Mutating a minibinder against a HEAT repeat protein from Polyangium jinanense

The surface covered by the binder was made almost entirely of loops. It comprised the target's N-terminal segment, a later loop bearing an exposed tryptophan, and an asparagine on a helix. The 94-residue binder lay against it chiefly through its third and fourth helices.

Target sequence: MTFVPLVGIDAIIAKLNAPAERALATEELAQLGPSTIPYLVEAARGTWKNAWGVPCENDLQIRTGAVIALSRMGAAASEALPVLEALVAFAPLRRELVQAFAAIKEGSRRAEVVESCTAALVQLQKDPDPEVRCAAERALRGPGPRDR

Starting binder sequence: SLELEIEFVKMQISFVKDVLETPADELIKEFKKKFRKLQKKGVSKYESELFDEFLNYLNSVIDEDGYVLPESRKSVKLLIKKLEEKLAELEAKQ

Folding the sequences together gives this model.
Amino acid sequence: MTFVPLVGIDAIIAKLNAPAERALATEELAQLGPSTIPYLVEAARGTWKNAWGVPCENDLQIRTGAVIALSRMGAAASEALPVLEALVAFAPLRRELVQAFAAIKEGSRRAEVVESCTAALVQLQKDPDPEVRCAAERALRGPGPRDR
Amino acid sequence: SLELEIEFVKMQISFVKDVLETPADELIKEFKKKFRKLQKKGVSKYESELFDEFLNYLNSVIDEDGYVLPESRKSVKLLIKKLEEKLAELEAKQ
């Protein structure tokens, strides 16, 4: 087993836990498009491995960054929905998951995608965290009056 | 070289074991000093890039006070295991 530096999409994912590089890495992953989705799904669920073969399960910066990158892809990220839906069970990601479900829902014309995102947002509307509940409620109403 | 690669992996093992028991701030400074000495001996581009990725990982598993997060201790111990496996592999080549 030989340690070598990560390359390509993996190198960009590795930057999600580097404070100075995180914002650019997140945007770059989203802009590269659907080819990044398998990698982002692995990162979001904690199975993506760094250069030492250590999974990112306990690296919340990588996991949240992956969900945010998927969110910025909008409807193009809809194939990630089965993994994102399963991740609702993992409380530390729920704020970012609301963002992703909202963005995918807003960008999709496919009824089954909208229904899946809506179901997840309805579940998150009942979350113990008031910030998660509020974000999910906002996402379900869509753009509302500016007067809130 | 093989000798420098072995020295780098030994440094990583010693450092990560210490971080499990001791706040990381001073340990990171010492690790950076030791790596700069290795660089003067002529480490490859690979070791330099791995050094940066290694520090990013470590910073992601420690809290503001320099202690390994409780939920991350398992992954830090796995890192030690991976490094020890690599060291054994490298020493078998000598």

All structures and binding effects described here came from computational prediction, and none from laboratory measurement. In each round, a script mutated the best design so far, called the parent sequence, and the variant was compared with that parent.

1. By the model's reckoning, the Leu79Ile variant was a much weaker binder than the parent sequence. Leu79, in the binder's fourth helix, had rested against target Trp52 and Val54, whereas the variant could not be placed on the target with confidence. Isoleucine is as hydrophobic as leucine but branches nearer the backbone, so the site probably depended on side-chain shape. Leucine was retained.

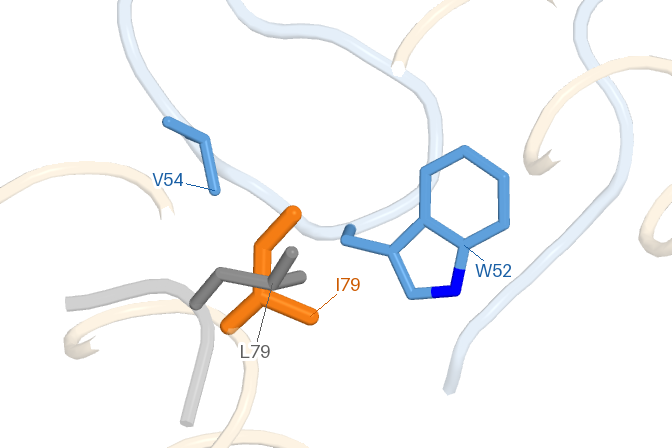
Leu79Ile beside target Trp52 and Val54, with the old side chain in gray, the new one in orange and target residues in blue. Here and below, any dashes link polar atoms that lie close in one sampled model; the discussion ignores those that don't recur across predictions.

2. The Tyr46Ala+Glu53Gln variant showed improved predicted binding to the target. Both positions lay in the third helix. Tyr46 had covered target Val4 and Pro5, while alanine reached only Pro5. Gln53 kept the glutamate's hydrogen bond to the backbone of target Leu6 and packed against Pro5 and Leu6 instead of Trp52. Binder Leu78 gained contact with target Pro55, although binder Tyr57, Ser60 and Glu71 lost interactions with Val54, Asp59 and Asn58, respectively. A neutral amide may have suited these nonpolar surroundings better than a charge, but neither mutation was tested alone. The variant became the parent sequence.

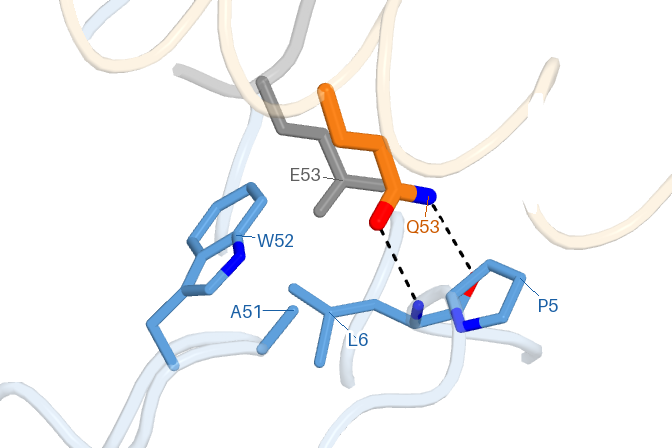
Glu53Gln with target Pro5, Leu6, Ala51 and Trp52.

3. In terms of predicted binding, Ser14Glu+Glu49Ile was neither a gain nor a loss. Position 14, in the first helix, made no lasting contact with the target in either form. In the third helix, Ile49 leaned on target Pro5 as the glutamate had done. The carbon portion of either side chain apparently sufficed for this contact, and the parent sequence was kept.

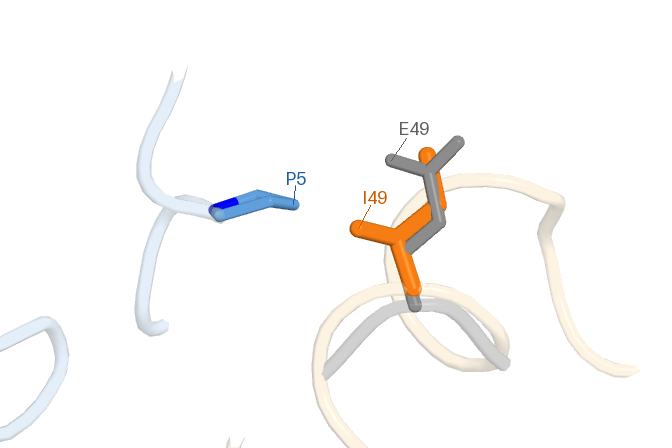
Glu49Ile next to target Pro5.

4. Introducing Ser72His raised binding to the target in the prediction. Ser72, in the fourth helix, had no stable partner on the target, but the larger histidine packed against target Asp59. Its polar ring plausibly made a good neighbor for a carboxylate and extended the interface, although no hydrogen bond between them was seen. His72 was carried forward.

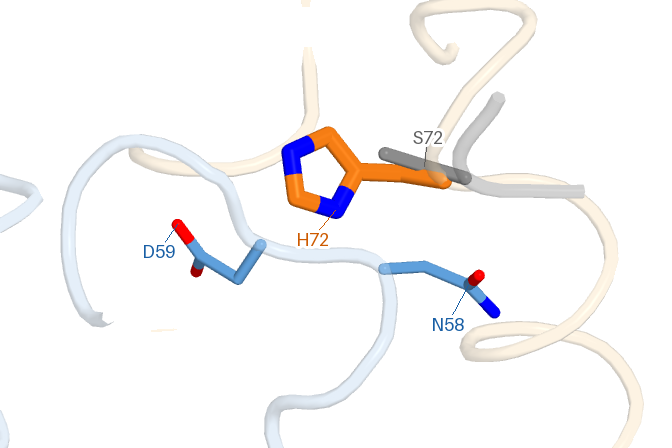
Ser72His with target Asn58 and Asp59.

5. The computed outcome of Gln53Asn+Leu83Phe was strongly negative for binding. Asn53 preserved the hydrogen bond and packing with target Leu6 but exchanged Pro5 for Trp52. In the fourth helix, Phe83 kept the leucine's contact with target Phe3 and also reached Trp52, while binder Glu89 came to rest on target Met1. The contacts alone did not explain so large a decline. The shorter amide or the bulkier ring may have strained the fit, and both were discarded.

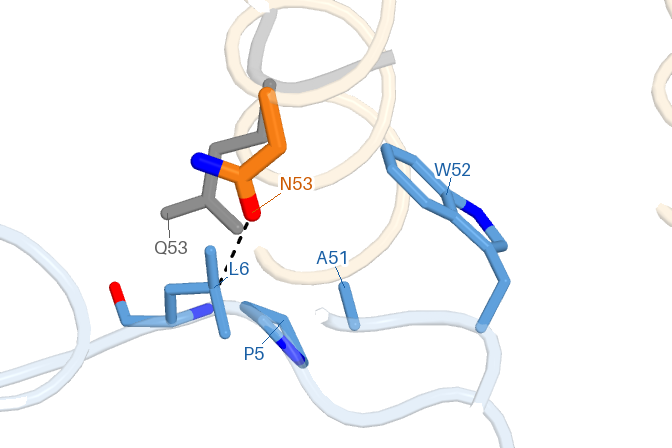
Gln53Asn among target Pro5, Leu6, Ala51 and Trp52.

6. As a result of Leu69Met+Lys86Glu, predicted affinity increased. Position 69, in a loop, had no persistent target contact before or after. Lys86, in the fourth helix, had hydrogen-bonded to the backbone of target Met1 and packed against Phe3. Glu86 lay along Met1, Thr2 and Phe3 and hydrogen-bonded to both the backbone and side chain of Thr2. A carboxylate can accept bonds from backbone amides and hydroxyl groups, which offered a plausible explanation, though a contribution from Met69 could not be excluded. Both mutations entered the parent sequence.

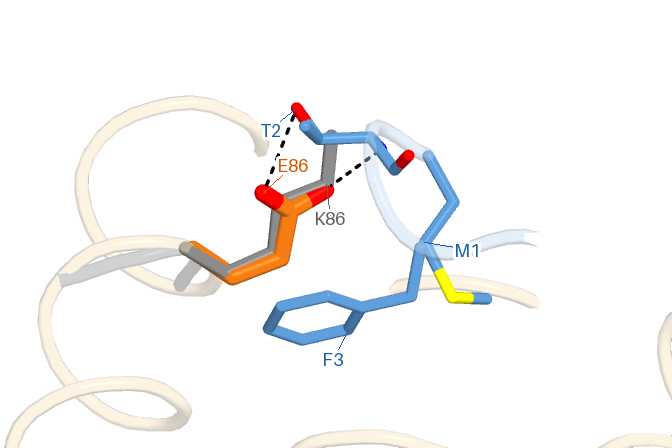
Lys86Glu alongside target Met1, Thr2 and Phe3.

7. The model judged the Gln53Leu+Leu79Arg variant a far weaker binder than the parent sequence. It gave no reliable bound arrangement. Leucine at 53 lacked the polar group that had bonded to the backbone of target Leu6, and arginine at 79 brought a charge to the position that had met target Trp52 and Val54. Either could have been responsible, although the result agreed with the sensitivity of position 79 in round 1. Neither was adopted.

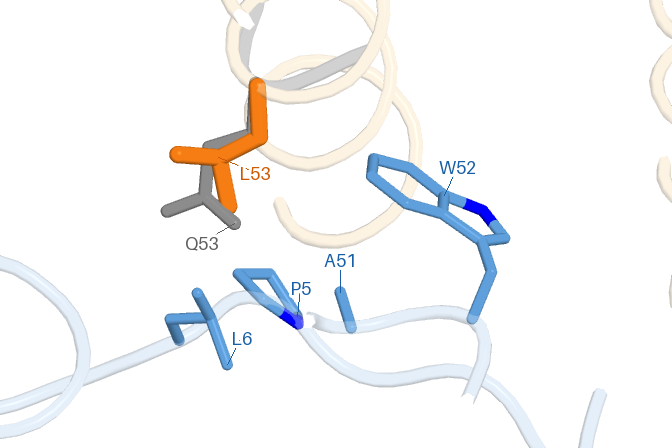
Gln53Leu with target Pro5, Leu6, Ala51 and Trp52, the variant being superimposed on the earlier design's pose.

8. The Pro23Ser+Lys45Glu variant showed essentially unchanged binding in the model. Neither the loop position 23 nor position 45 in the third helix engaged the target, with the old side chains or the new. Binder Leu50 picked up a contact with target Met1, to no evident benefit. The parent sequence stood.

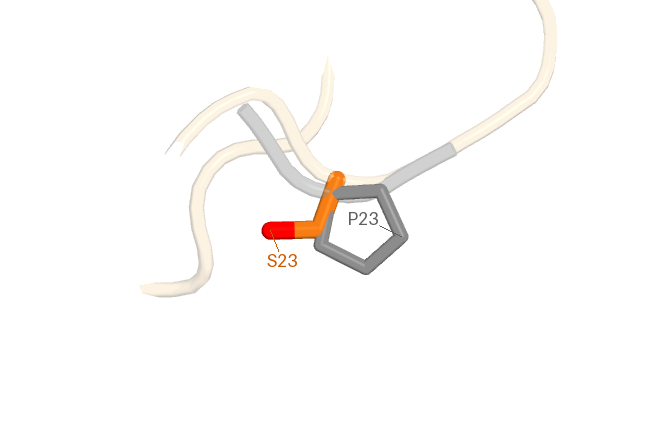
Pro23Ser, with no target residue near enough to be drawn.

9. For predicted binding, Glu5Asn+Tyr57Thr was a large step backward. Glu5, in the first helix, had packed against target Met1 and hydrogen-bonded to its backbone, and the shorter asparagine did neither. Tyr57, in the third helix, had only grazed target Asn50, Trp52 and Val54, and threonine still brushed the first two. Binder Phe8 also lost Met1, and Glu86 lost its hydrogen bonds to target Thr2. The hold on the target's N-terminus thus appeared to loosen, though threonine, a poorer helix former, might also have disturbed the binder. The variant was set aside.

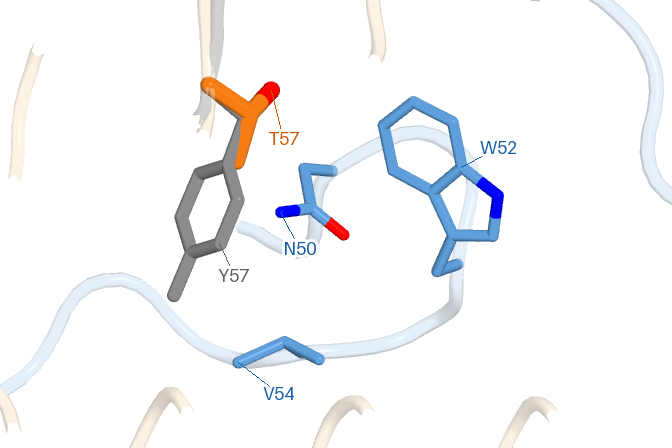
Tyr57Thr near target Asn50, Trp52 and Val54.

10. Introducing Val61Gln left predicted binding intact. Val61, in the third helix, had made no regular contact with the target, and the longer glutamine just reached target Asn17 and Asp59. These polar partners were chemically suitable, but the contact was probably too slight to matter. Valine remained.

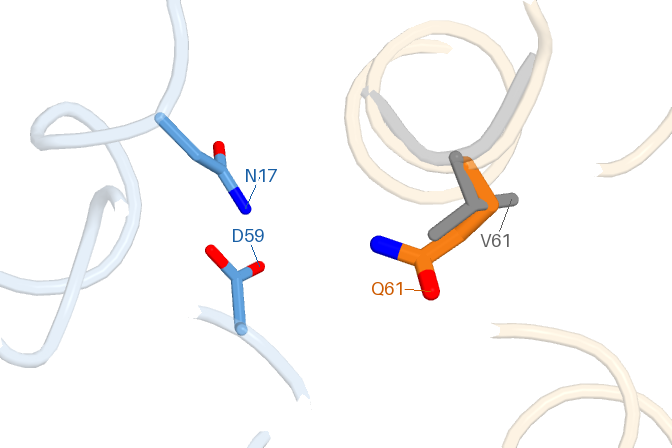
Val61Gln with target Asn17 and Asp59.

11. For Asp25Gly+Val61Gln, the computed outcome was flat. Position 25, in the second helix, lay off the interface in both forms, and Gln61 again skimmed target Asn17 and Asp59. Binder Phe8 lost contact with target Met1, and His72 with Asp59. The absence of a penalty suggested that the benefit of His72 might not rest on that contact alone. The parent sequence was unchanged.

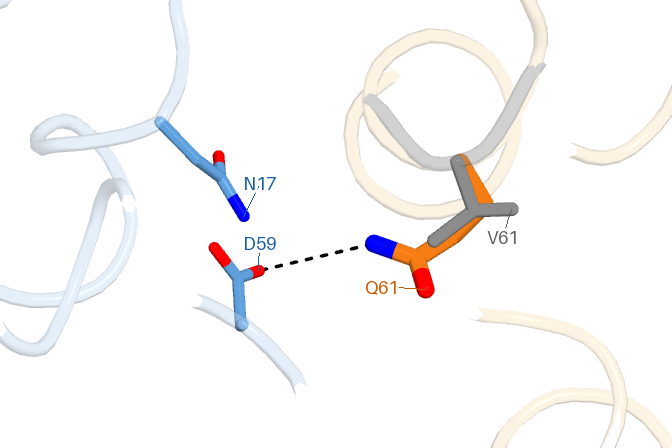
Val61Gln, from the Asp25Gly+Val61Gln variant, beside target Asn17 and Asp59.

12. With Phe54Ile+Glu86His, predicted affinity decreased. Phe54, in the third helix, had packed against target Trp52, whereas isoleucine met target Phe3 instead. His86 kept Phe3 but gave up Met1 and all interaction with Thr2, and binder Glu5 and Phe8 also let go of Met1. Binder Tyr57 gained packing against target Trp52 and Ser75 gained hydrogen bonds to it, but these evidently did not compensate. The cost may have come from the lost aromatic pairing, the lost N-terminal contacts or both. Neither mutation was kept.

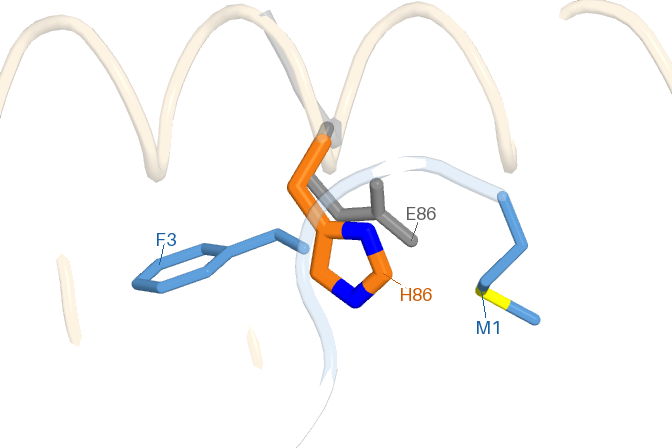
Glu86His with target Met1 and Phe3, the old binder being superimposed on the new pose.

13. According to the model, the Leu27His variant was about as good a binder as the parent sequence. Neither leucine nor histidine at this position in the second helix maintained contact with the target, which probably accounted for the indifference. Leu27 stayed.

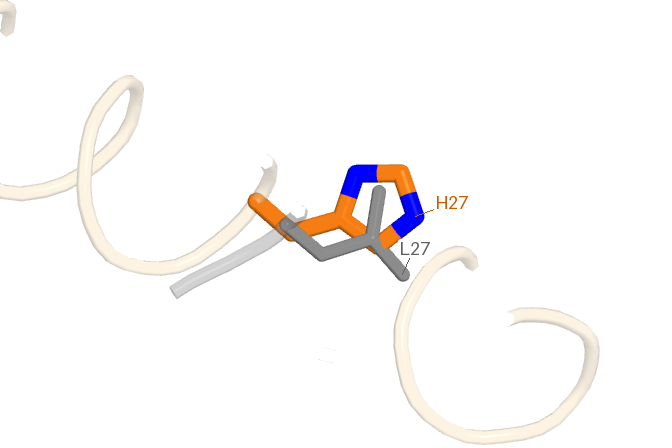
Leu27His, with no target residue close enough to appear.

14. The Lys82Asn variant showed no appreciable change in predicted binding. Lys82, in the fourth helix, had lightly touched target Phe3, Trp52 and Gly53, while asparagine formed a hydrogen bond to the backbone of Trp52. Meanwhile, binder Glu5 lost its hydrogen bond to target Met1, and Phe8 its packing there. Gain and loss may have canceled, or each may have been minor. Lysine was retained.

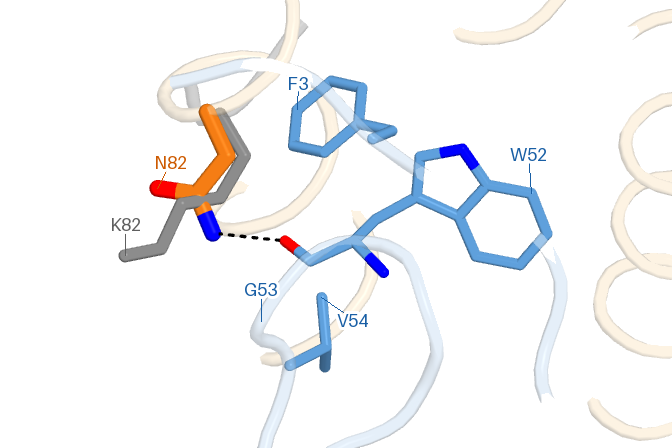
Lys82Asn with target Phe3, Trp52, Gly53 and Val54.

15. In terms of modeled binding, Thr22Glu+Glu71Gln brought neither advantage nor cost. The loop position 22 stayed clear of the interface. In the fourth helix, Gln71 made the same glancing contact with target Asn58 as the glutamate had, so charge appeared to matter little there. The parent sequence was kept.

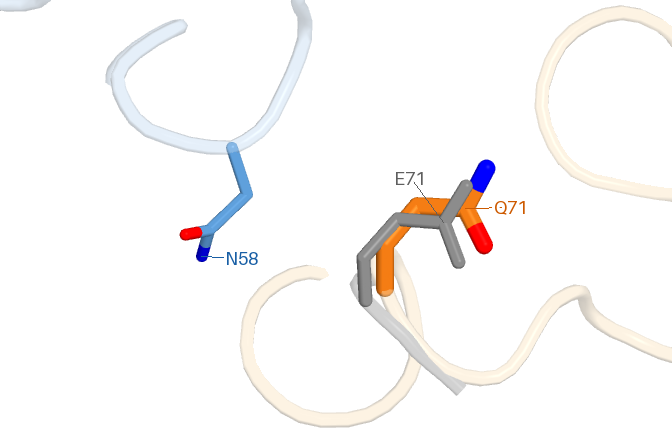
Glu71Gln next to target Asn58.

16. Introducing Val61Gln+Glu71Gln left expected binding about where it was. Gln61 again brushed target Asn17 and Asp59, and Gln71 remained at the fringe of Asn58. Binder Tyr57 gained packing against target Trp52, while Leu50 lost target Val4 and Ser75 lost a hydrogen bond to Asn58. Combining these peripheral glutamines revealed no joint benefit, and they were not adopted.

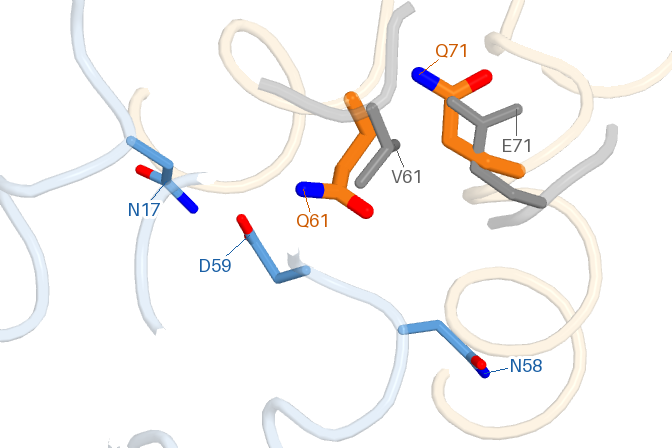
Val61Gln+Glu71Gln with target Asn17, Asn58 and Asp59.

The best design overall was the one from round 6, carrying Tyr46Ala+Glu53Gln+Leu69Met+Ser72His+Lys86Glu. It was predicted to bind far better than the starting design, and its interface was modeled with confidence.

Final binder sequence: SLELEIEFVKMQISFVKDVLETPADELIKEFKKKFRKLQKKGVSKAESELFDQFLNYLNSVIDEDGYVMPEHRKSVKLLIKKLEEELAELEAKQ

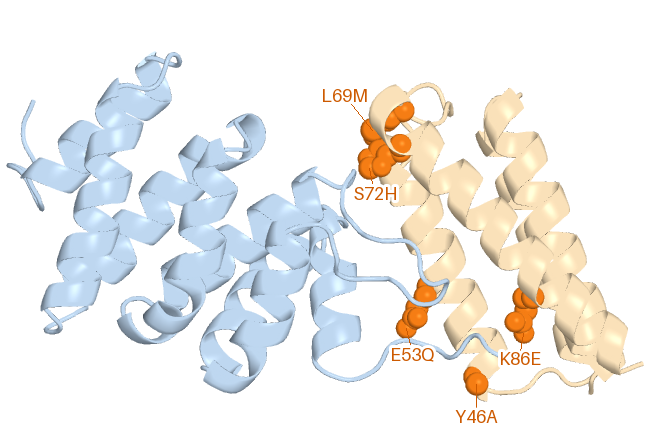
The whole final complex, with the target in pale blue, the binder in pale orange and side chains that differ from the start as orange spheres.

The predictions favored a hydrophobic center, in which binder Leu50, Phe54, Leu78, Leu79 and Leu83 together covered target Phe3, Val4, Pro5, Trp52, Val54 and Pro55. Shape appeared to matter as well as hydrophobicity, most clearly at binder position 79, where even isoleucine was a poor substitute for leucine. Beside target Pro5, a small alanine sufficed at binder position 46, and either glutamate or isoleucine served at 49.

Around this center, the predictions favored polar side chains long enough to reach the target's loops. These were Gln53 for the backbone of target Leu6, Glu86 for target Thr2 and His72 beside target Asp59. Binder Glu5 and Phe8 supported target Met1, while Ser60 and Ser75 hydrogen-bonded to target Asn17 and Asn58. Of the adopted mutations, only Ser72His was tested alone.

The predictions argued against Leu79Ile and against the pairs Gln53Asn+Leu83Phe, Gln53Leu+Leu79Arg, Glu5Asn+Tyr57Thr and Phe54Ile+Glu86His, within which the blame could not be divided. Changes confined to remote or marginal positions offered little. In the models, this target was best served by well-fitted nonpolar side chains over its Phe3 and Trp52, bordered by hydrogen bonds to its exposed N-terminal segment.